# Fitting an antibody to a GIY-YIG domain

How does an antibody hold a surface where charged side chains lie beside aromatic rings? Covering a ring sheds water favorably, but covering a charge is costly unless a partner takes the water's place. That was the problem posed by our target, a GIY-YIG domain-containing protein from Pseudomonadota. Every structure and binding effect here was computed, and none was measured.

The target sequence: MKQPCVYILASNRNGTLYIGVTADLRARIWQHRTATDKGFTQRYDVGQLVHFELHDSMENAILREKRLKKWRRAWKLDLIEKHNPDWNDLFDSLNA

The starting antibody Fv: VH: QITLKESGPTLVKPTQTLTLTCTVSGFSQLGMAVHWIRQPPGKALEWLGVIQYKGSKVYNAAFMSRLTITKDNSKNQVVLTMNNMDPVDTATYYCARQLVVNPGFHYWGQGTLVTVSS VL: DIQMTQSPSSLSASVGDRVTITCKASQDIIDELAWYQQKPGKAPKLLIYDADIRQTGVPDRFSGSGYGTDFTFTISSLQPEDIATYFCQQDYVVHRTFGQGTKLEIK

The predicted pose of the binder on its target:
């Protein structure tokens, strides 16, 4: 399934955060986890999907992603915890 | 693609329990939170609660003593149960799903009018 | 609870007019605000989210602005099909709250 998404990865509860945008969330998170590209998320063990947002276009998703990257950390934590207070890894939910 | 449809009784007597079912079609695993929202005739929309795919729930404090939201993933159904109905609970009840976590509900069911009267 | 105060409660305007509706939150909600259109007997339709991001397929005459507590919804050139009730919704906290609505009629 291809759908514009903004997502946040974390190393753990209240850990290092990574914000990204993709047209294929499942594939992109899998790439982050399998060390396919050896980027930031692999280096800092940032692979737990703790937040995601579906958008109706890549333009709107990119707009939101750029705003979230400029948010204060406290606001990002509040956003995560609003819908995921236990910091569950949401990747497995994509399968069901 | 993704559609939601509310079903259940349209008439309930005072003190009875309301049970509504939201059937979700177009199996998207992304953004699987399902919200219940109601609108009394001529009044503002009122958020009732949410259930996540994994089953965690949050209720509007004004209703939490008589409100239960459950789900059956095998049937793609989310069920609202509200005890001790009163005529002031007459409203159109909607289920809705977020496409974007903040803000906004992108997918709404068509709604079902529930009348509470003798 | 975050209270959403919307004004005006009703509005009558002519085709081609610029229409402005305001929404004030009782606390800072950053940009976590949506605008809906609701026609009689229908479910609400999302028009604007994150204060100023227009949903795909929504005509560009609809726009939103604001940040913090004060938000504005604008229809730049009113069309006959825009007869509806419009309302805002904050999505900053889990307990979502909605404005009372602005009933828009065309002269």
């Amino acid at each position: 399934m291809k759908q514009p998404c903004v997502y946040i990865l974390a190393s753990n509860r209240n850990g290092t955060l990574y914000i990204g945008v993709t047209a294929d969330l499942r594939a992109r998170i899998w790439q982050h986890r399998t060390a396919t590209d050896k980027g930031f998320t692999q280096r800092y063990d940032v692979g737990q999907l703790v937040h995601f947002e579906l958008h109706d276009s890549m333009e709107n998703a990119i707009l939101r992603e750029k705003r979230l990257k400029k948010w204060r950390r406290a606001w990002k934590l509040d956003l995560i915890e609003k819908h995921n207070p236990d910091w569950n890894d949401l990747f497995d939910s994509l399968n069901a | 693609q993704i559609t939601l449809k509310e079903s259940g009784p349209t008439l309930v007597k005072p003190t009875q329990t309301l049970t509504l079912t939201c059937t979700v079609s177009g199996f998207s695993q992304l953004g699987m939170a399902v919200h219940w929202i109601r609108q009394p005739p001529g009044k503002a929309l009122e958020w009732l609660g949410v259930i996540q795919y994994k089953g965690s729930k949050v209720y509007n404090a004004a209703f939490m003593s008589r409100l239960t939201i459950t789900k059956d993933n095998s049937k793609n159904q989310v069920v609202l149960t509200m005890n001790n109905m009163d005529p002031v609970d007459t409203a159109t009840y909607y289920c809705a799903r977020q496409l974007v976590v903040n803000p906004g509900f992108h997918y709404w069911g068509q709604g079902t009018l529930v009348t509470v009267s003798s | 609870d975050i209270q959403m105060t919307q004004s005006p409660s009703s509005l009558s305007a002519s085709v081609g007019d610029r229409v402005t509706i305001t929404c004030k939150a009782s606390q800072d909600i950053i940009d976590e605000l949506a605008w809906y259109q609701q026609k009689p007997g229908k479910a609400p339709k999302l028009l604007i989210y994150d204060a100023d991001i227009r949903q795909t397929g929504v005509p560009d005459r609809f726009s939103g602005s604001g940040y913090g507590t004060d938000f504005t919804f604008t229809i730049s050139s009113l069309q006959p099909e825009d007869i509806a009730t419009y309302f805002c919704q904050q999505d900053y906290v889990v307990h979502r709250t909605f404005g009372q609505g602005t009933k828009l009629e065309i002269k």

Residues were numbered sequentially along each chain, without an antibody numbering scheme. Each mutant was made from, and compared with, the best design so far, which I will call the baseline.

## The light-chain face and the first heavy-chain loop

We began with light-chain E32D and Y49H. E32, in CDR-L1, had formed a salt bridge with target R64 and rested against W71, while framework Y49 lay against target H55 and hydrogen-bonded to it. Predicted binding was greatly reduced. The model could not place the antibody reliably, and the pairing left each mutation's share unclear.

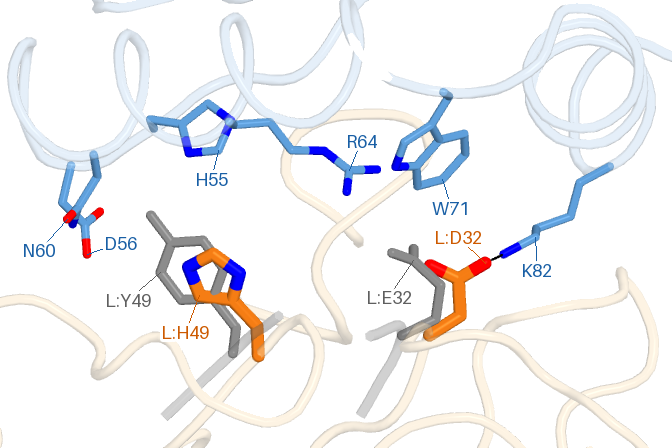
Light-chain E32D and Y49H near target H55, R64 and W71, with old side chains gray, new ones orange and target residues blue. Here and below, any dashes link polar atoms that lie close in one sampled model; some don't hold up in repeat predictions, and the text doesn't count them.

In CDR-H1, heavy-chain Q29L and L30A replaced a glutamine touching target N95 and a leucine nestled against target F52, L54 and L94. Predicted binding was essentially unchanged. L29 found no lasting partner and A30 only grazed target A96, while light-chain Y49 gained a hydrogen bond to target D56. The lost packing was apparently dispensable or compensated.

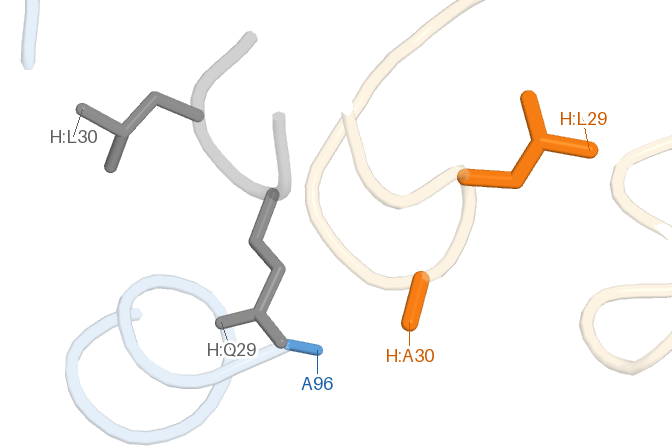
Heavy-chain Q29L and L30A near target A96, with the old binder laid onto the new pose.

Light-chain V94K altered a CDR-L3 valine that leaned on target K82. This mutant was less likely to bind, by the model. No dependable structure emerged, though repulsion between the two lysines was a plausible cause.

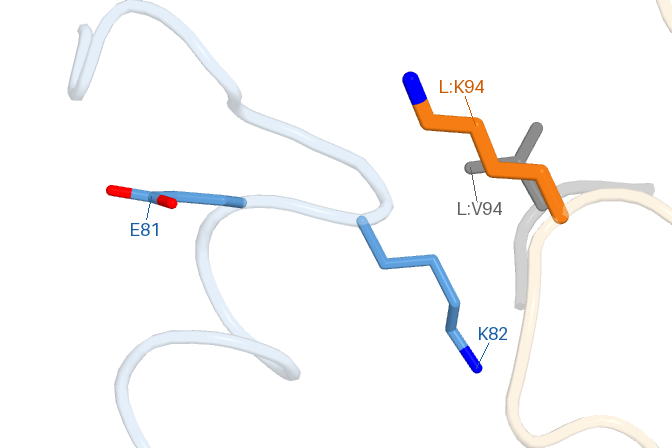
Light-chain V94K beside target E81 and K82.

Next came light-chain E32D alone, shortening the acid that met target R64 and W71. It was predicted to bind far more weakly, with no trustworthy placement. Since the charge was preserved, glutamate's extra methylene probably mattered for reaching both partners.

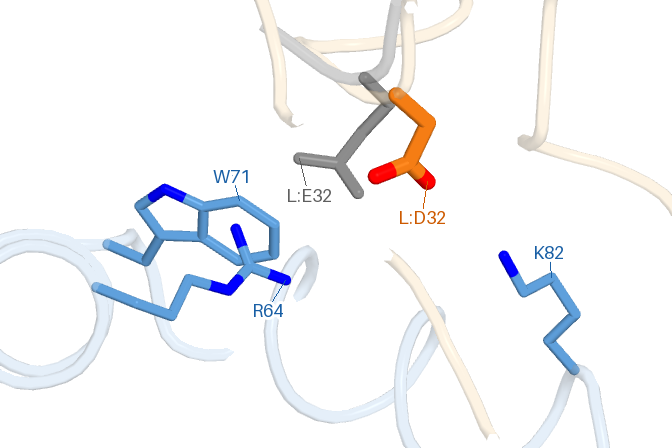
Light-chain E32D with target R64, W71 and K82.

## The heavy-chain rim and the light chain's polar contacts

Heavy-chain S56H changed a CDR-H2 serine that had no consistent target contact. Predicted binding improved, and this mutant became the baseline. The histidine had no regular partner either, so the contacts did not explain the gain.

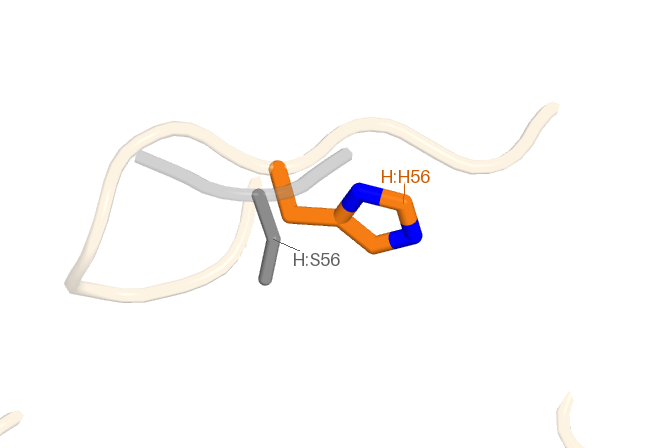
Heavy-chain S56H, with no target residue near enough to draw.

Light-chain D91E lengthened a CDR-L3 acid whose backbone hydrogen-bonded to target K82. The prediction hardly moved, and the baseline stayed. Glutamate kept that bond, suggesting room for either acid.

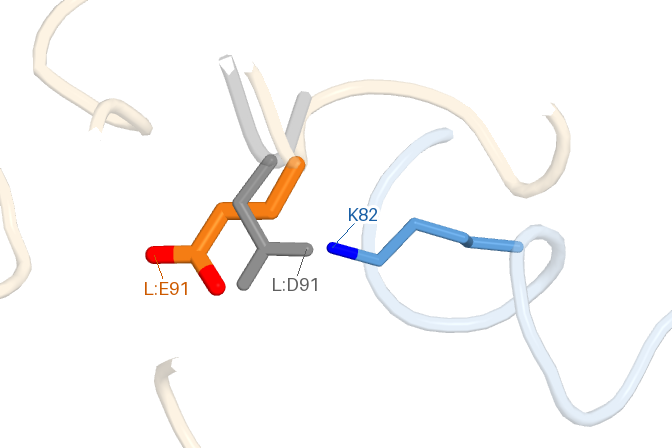
Light-chain D91E beside target K82.

What about an aromatic ring where glutamate met target R64 and W71? Light-chain E32F was far less likely to bind, by the model, and its contacts could not be read with confidence. Phenylalanine might have suited the tryptophan, but it offered the arginine no countercharge.

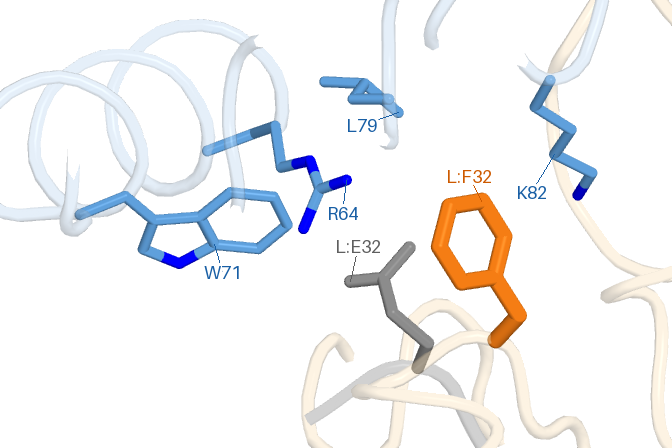
Light-chain E32F among target R64, W71, L79 and K82.

Light-chain Y49S removed the framework ring that, in this baseline, pressed against target H55 and hydrogen-bonded to H55, D56 and N60. Predicted binding fell sharply, leaving the arrangement uncertain. Serine retained a hydroxyl but presumably lacked tyrosine's reach and packing surface.

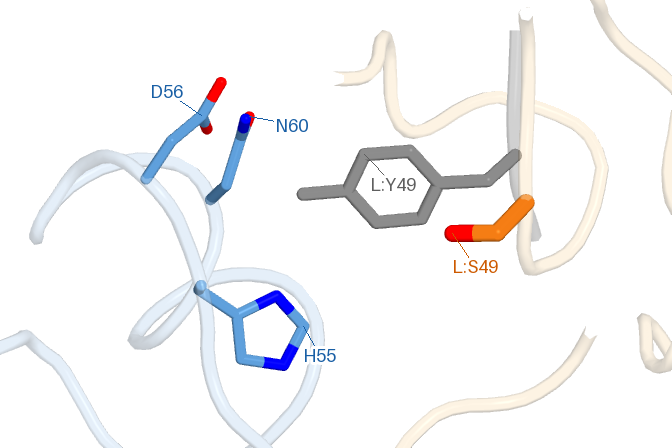
Light-chain Y49S with target H55, D56 and N60.

Light-chain D91T returned to the aspartate whose backbone bonded to target K82. The mutant was predicted to bind much more weakly, and no reliable complex resulted. Because glutamate had been tolerated, losing the negative charge was a likely cause, although threonine's branching could also have disturbed the loop.

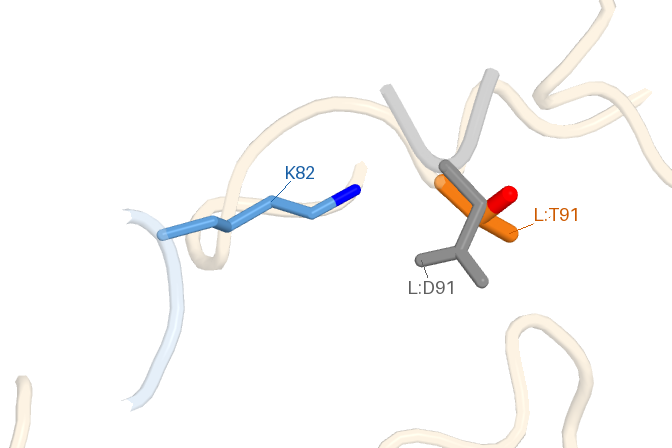
Light-chain D91T beside target K82.

Light-chain E32L and V94E together changed the glutamate against target R64 and W71 and the valine against target K82. Predicted binding was severely reduced, with no credible pose to inspect. Losing the salt bridge would have fitted the E32F result, but V94E could not be judged separately.

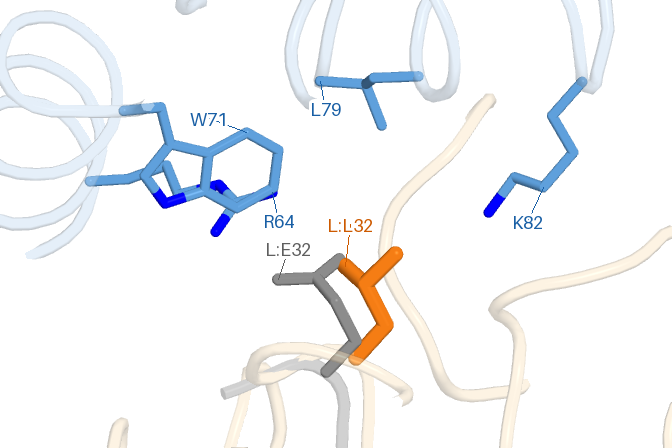
Light-chain E32L among target R64, W71, L79 and K82.

## The loops around the target's strand and H83

Heavy-chain L30E came with light-chain Q55R in CDR-L2. The leucine had contacted target L54 and L94, and the glutamine had brushed target D56. Predicted binding stayed level, so neither was kept. E30 only skimmed target S93 and R55 remained marginal at D56, while heavy-chain Q52 and H56 gained packing against target H83 and P85, respectively. Again, the leucine seemed replaceable.

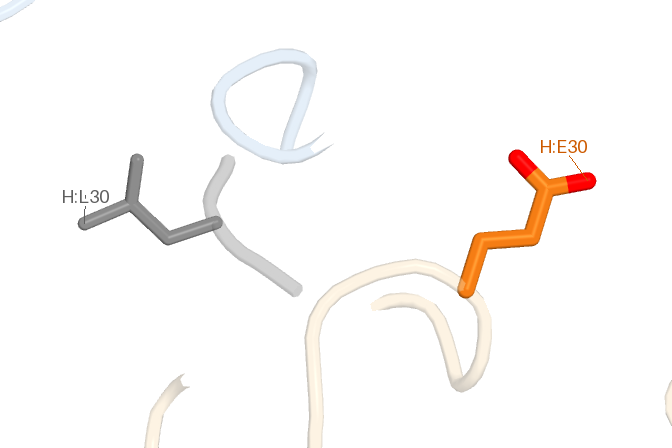
Heavy-chain L30E, with the old binder laid onto the new pose and no target residue near enough to draw.

Heavy-chain L99I and light-chain V93T altered a CDR-H3 leucine lying against target L54 and a CDR-L3 valine just reaching target K82. The mutant was about as likely to bind, by the model. Both contacts persisted, as one might expect from similarly sized replacements, although heavy-chain Y53 lost its packing against target S93.

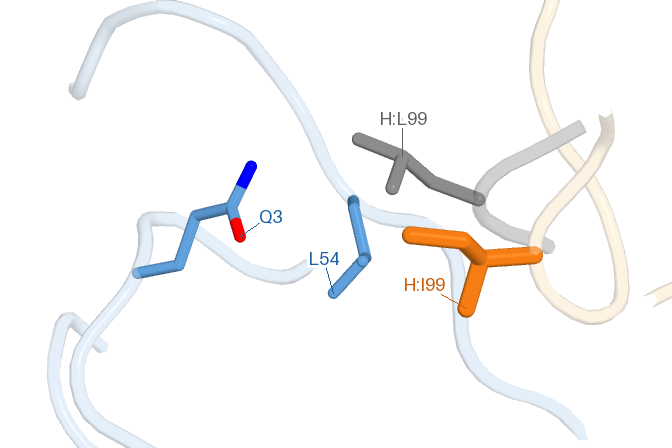
Heavy-chain L99I near target Q3 and L54.

Heavy-chain A33E replaced a CDR-H1 alanine without a stable target partner. This mutant was predicted to bind more tightly and became the baseline. The glutamate lay against target H83 and hydrogen-bonded to it, while heavy-chain Q52 gained a bond to the backbone of target K82. The longer, polar side chain apparently spanned a gap that alanine could not.

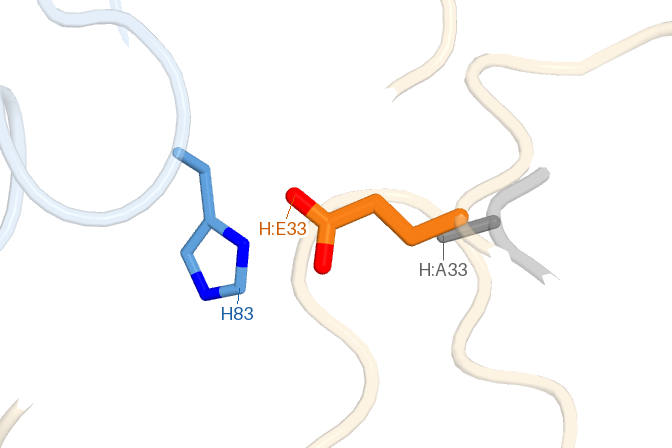
Heavy-chain A33E beside target H83.

Heavy-chain N102E was paired with light-chain Y92F. The CDR-H3 asparagine had hydrogen-bonded to the backbone of target L54, and the CDR-L3 tyrosine had lightly touched target W75, D78 and K82. Predicted binding was reduced. E102 met L54 without that bond and F92 only grazed K82, although light-chain I53 gained contact with target L63. Losing asparagine's hydrogen-bond donor may have hurt, but neither mutation was isolated.

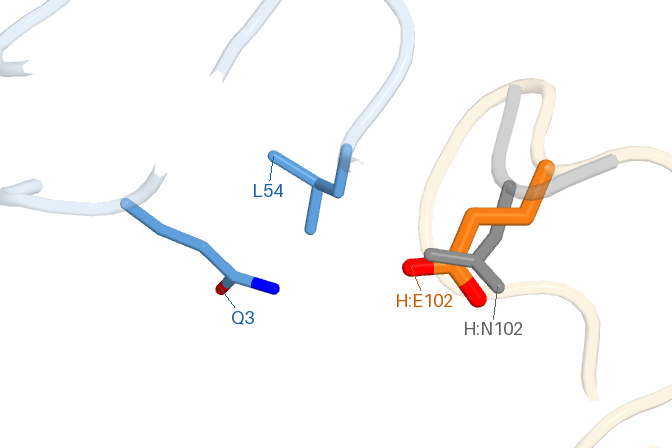
Heavy-chain N102E near target Q3 and L54.

## The loops facing the target's helices

Light-chain R54K changed a CDR-L2 residue whose backbone hydrogen-bonded to target N60. Predicted binding was about the same, and arginine stayed. The bond survived, presumably because it did not depend on the side chain.

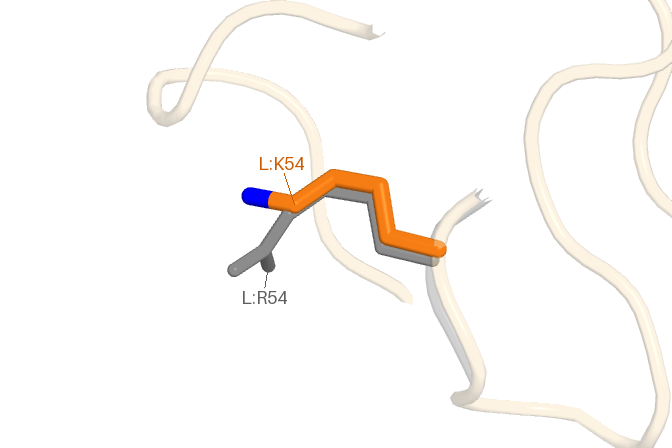
Light-chain R54K, with no target residue drawn.

Light-chain Q55R then returned with light-chain Y92K. The glutamine had made only glancing contact with target D56, as had the tyrosine with target W75, D78 and K82. The pair was more likely to bind, by the model, and both entered the baseline. R55 still merely brushed D56, whereas K92 formed a salt bridge with D78. That charge pair offered a plausible explanation, though neither mutation was tested alone.

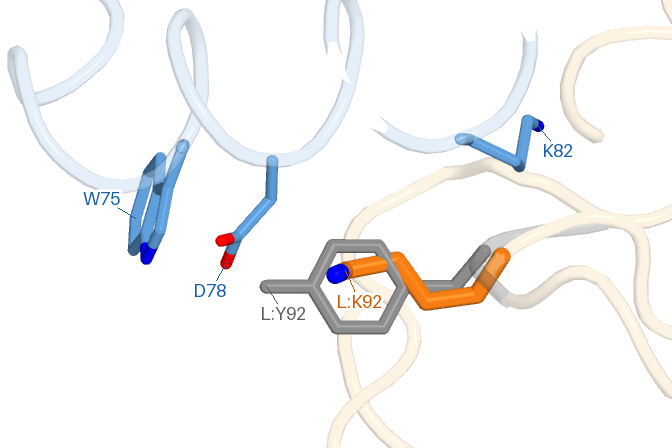
Light-chain Y92K with target W75, D78 and K82.

Heavy-chain Q52F and light-chain E32D replaced the CDR-H2 glutamine bonded to the backbone of target K82 and the glutamate against target R64 and W71. Predicted binding dropped steeply. F52 rested against target H83 without the hydrogen bond. D32 still paired with R64 but lost W71, and light-chain K92 lost its bridge to target D78. The result echoed E32D alone, although Q52F may have contributed.

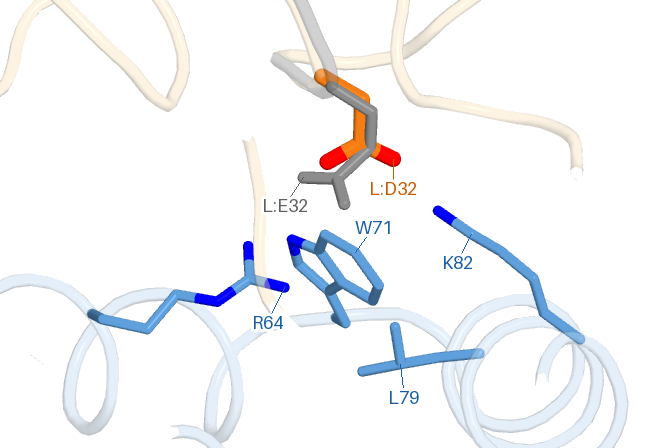
Light-chain E32D among target R64, W71, L79 and K82.

## The whole interface

The best design carried heavy-chain A33E and S56H with light-chain Q55R and Y92K. Its predicted binding was greatly improved over the start, and its modelled interface was moderately confident.

Its sequence: VH: QITLKESGPTLVKPTQTLTLTCTVSGFSQLGMEVHWIRQPPGKALEWLGVIQYKGHKVYNAAFMSRLTITKDNSKNQVVLTMNNMDPVDTATYYCARQLVVNPGFHYWGQGTLVTVSS VL: DIQMTQSPSSLSASVGDRVTITCKASQDIIDELAWYQQKPGKAPKLLIYDADIRRTGVPDRFSGSGYGTDFTFTISSLQPEDIATYFCQQDKVVHRTFGQGTKLEIK

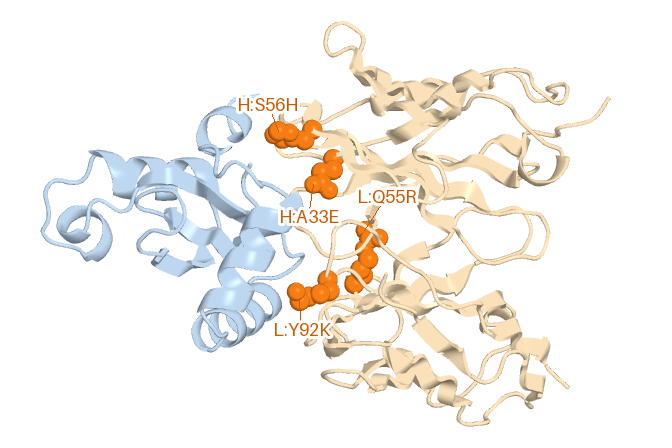
The final complex, with the target pale blue, the binder pale orange and side chains that differ from the start as orange spheres.

So what did this target want? On the light chain, the predictions favored glutamate at 32, reaching target R64 and W71, tyrosine at 49 against target H55, and either acid at 91 beside target K82. Light-chain D31, D50 and D52 also paired with the target's arginines, but were never varied.

The predictions further favored heavy-chain glutamate at 33 against target H83 and, for reasons unexplained, histidine at 56. Light-chain lysine at 92 facing target D78, and hydrogen-bonding amides at heavy-chain 52 and 102, had support only from paired mutations. Heavy-chain 30 appeared permissive.

The changes to avoid, by the model, were shortening or neutralizing light-chain E32, shrinking Y49, removing the acid at 91, and placing a lysine at 94 beside target K82. Complementary charge seemed to serve best when the side chain also had the length to fit its neighbors.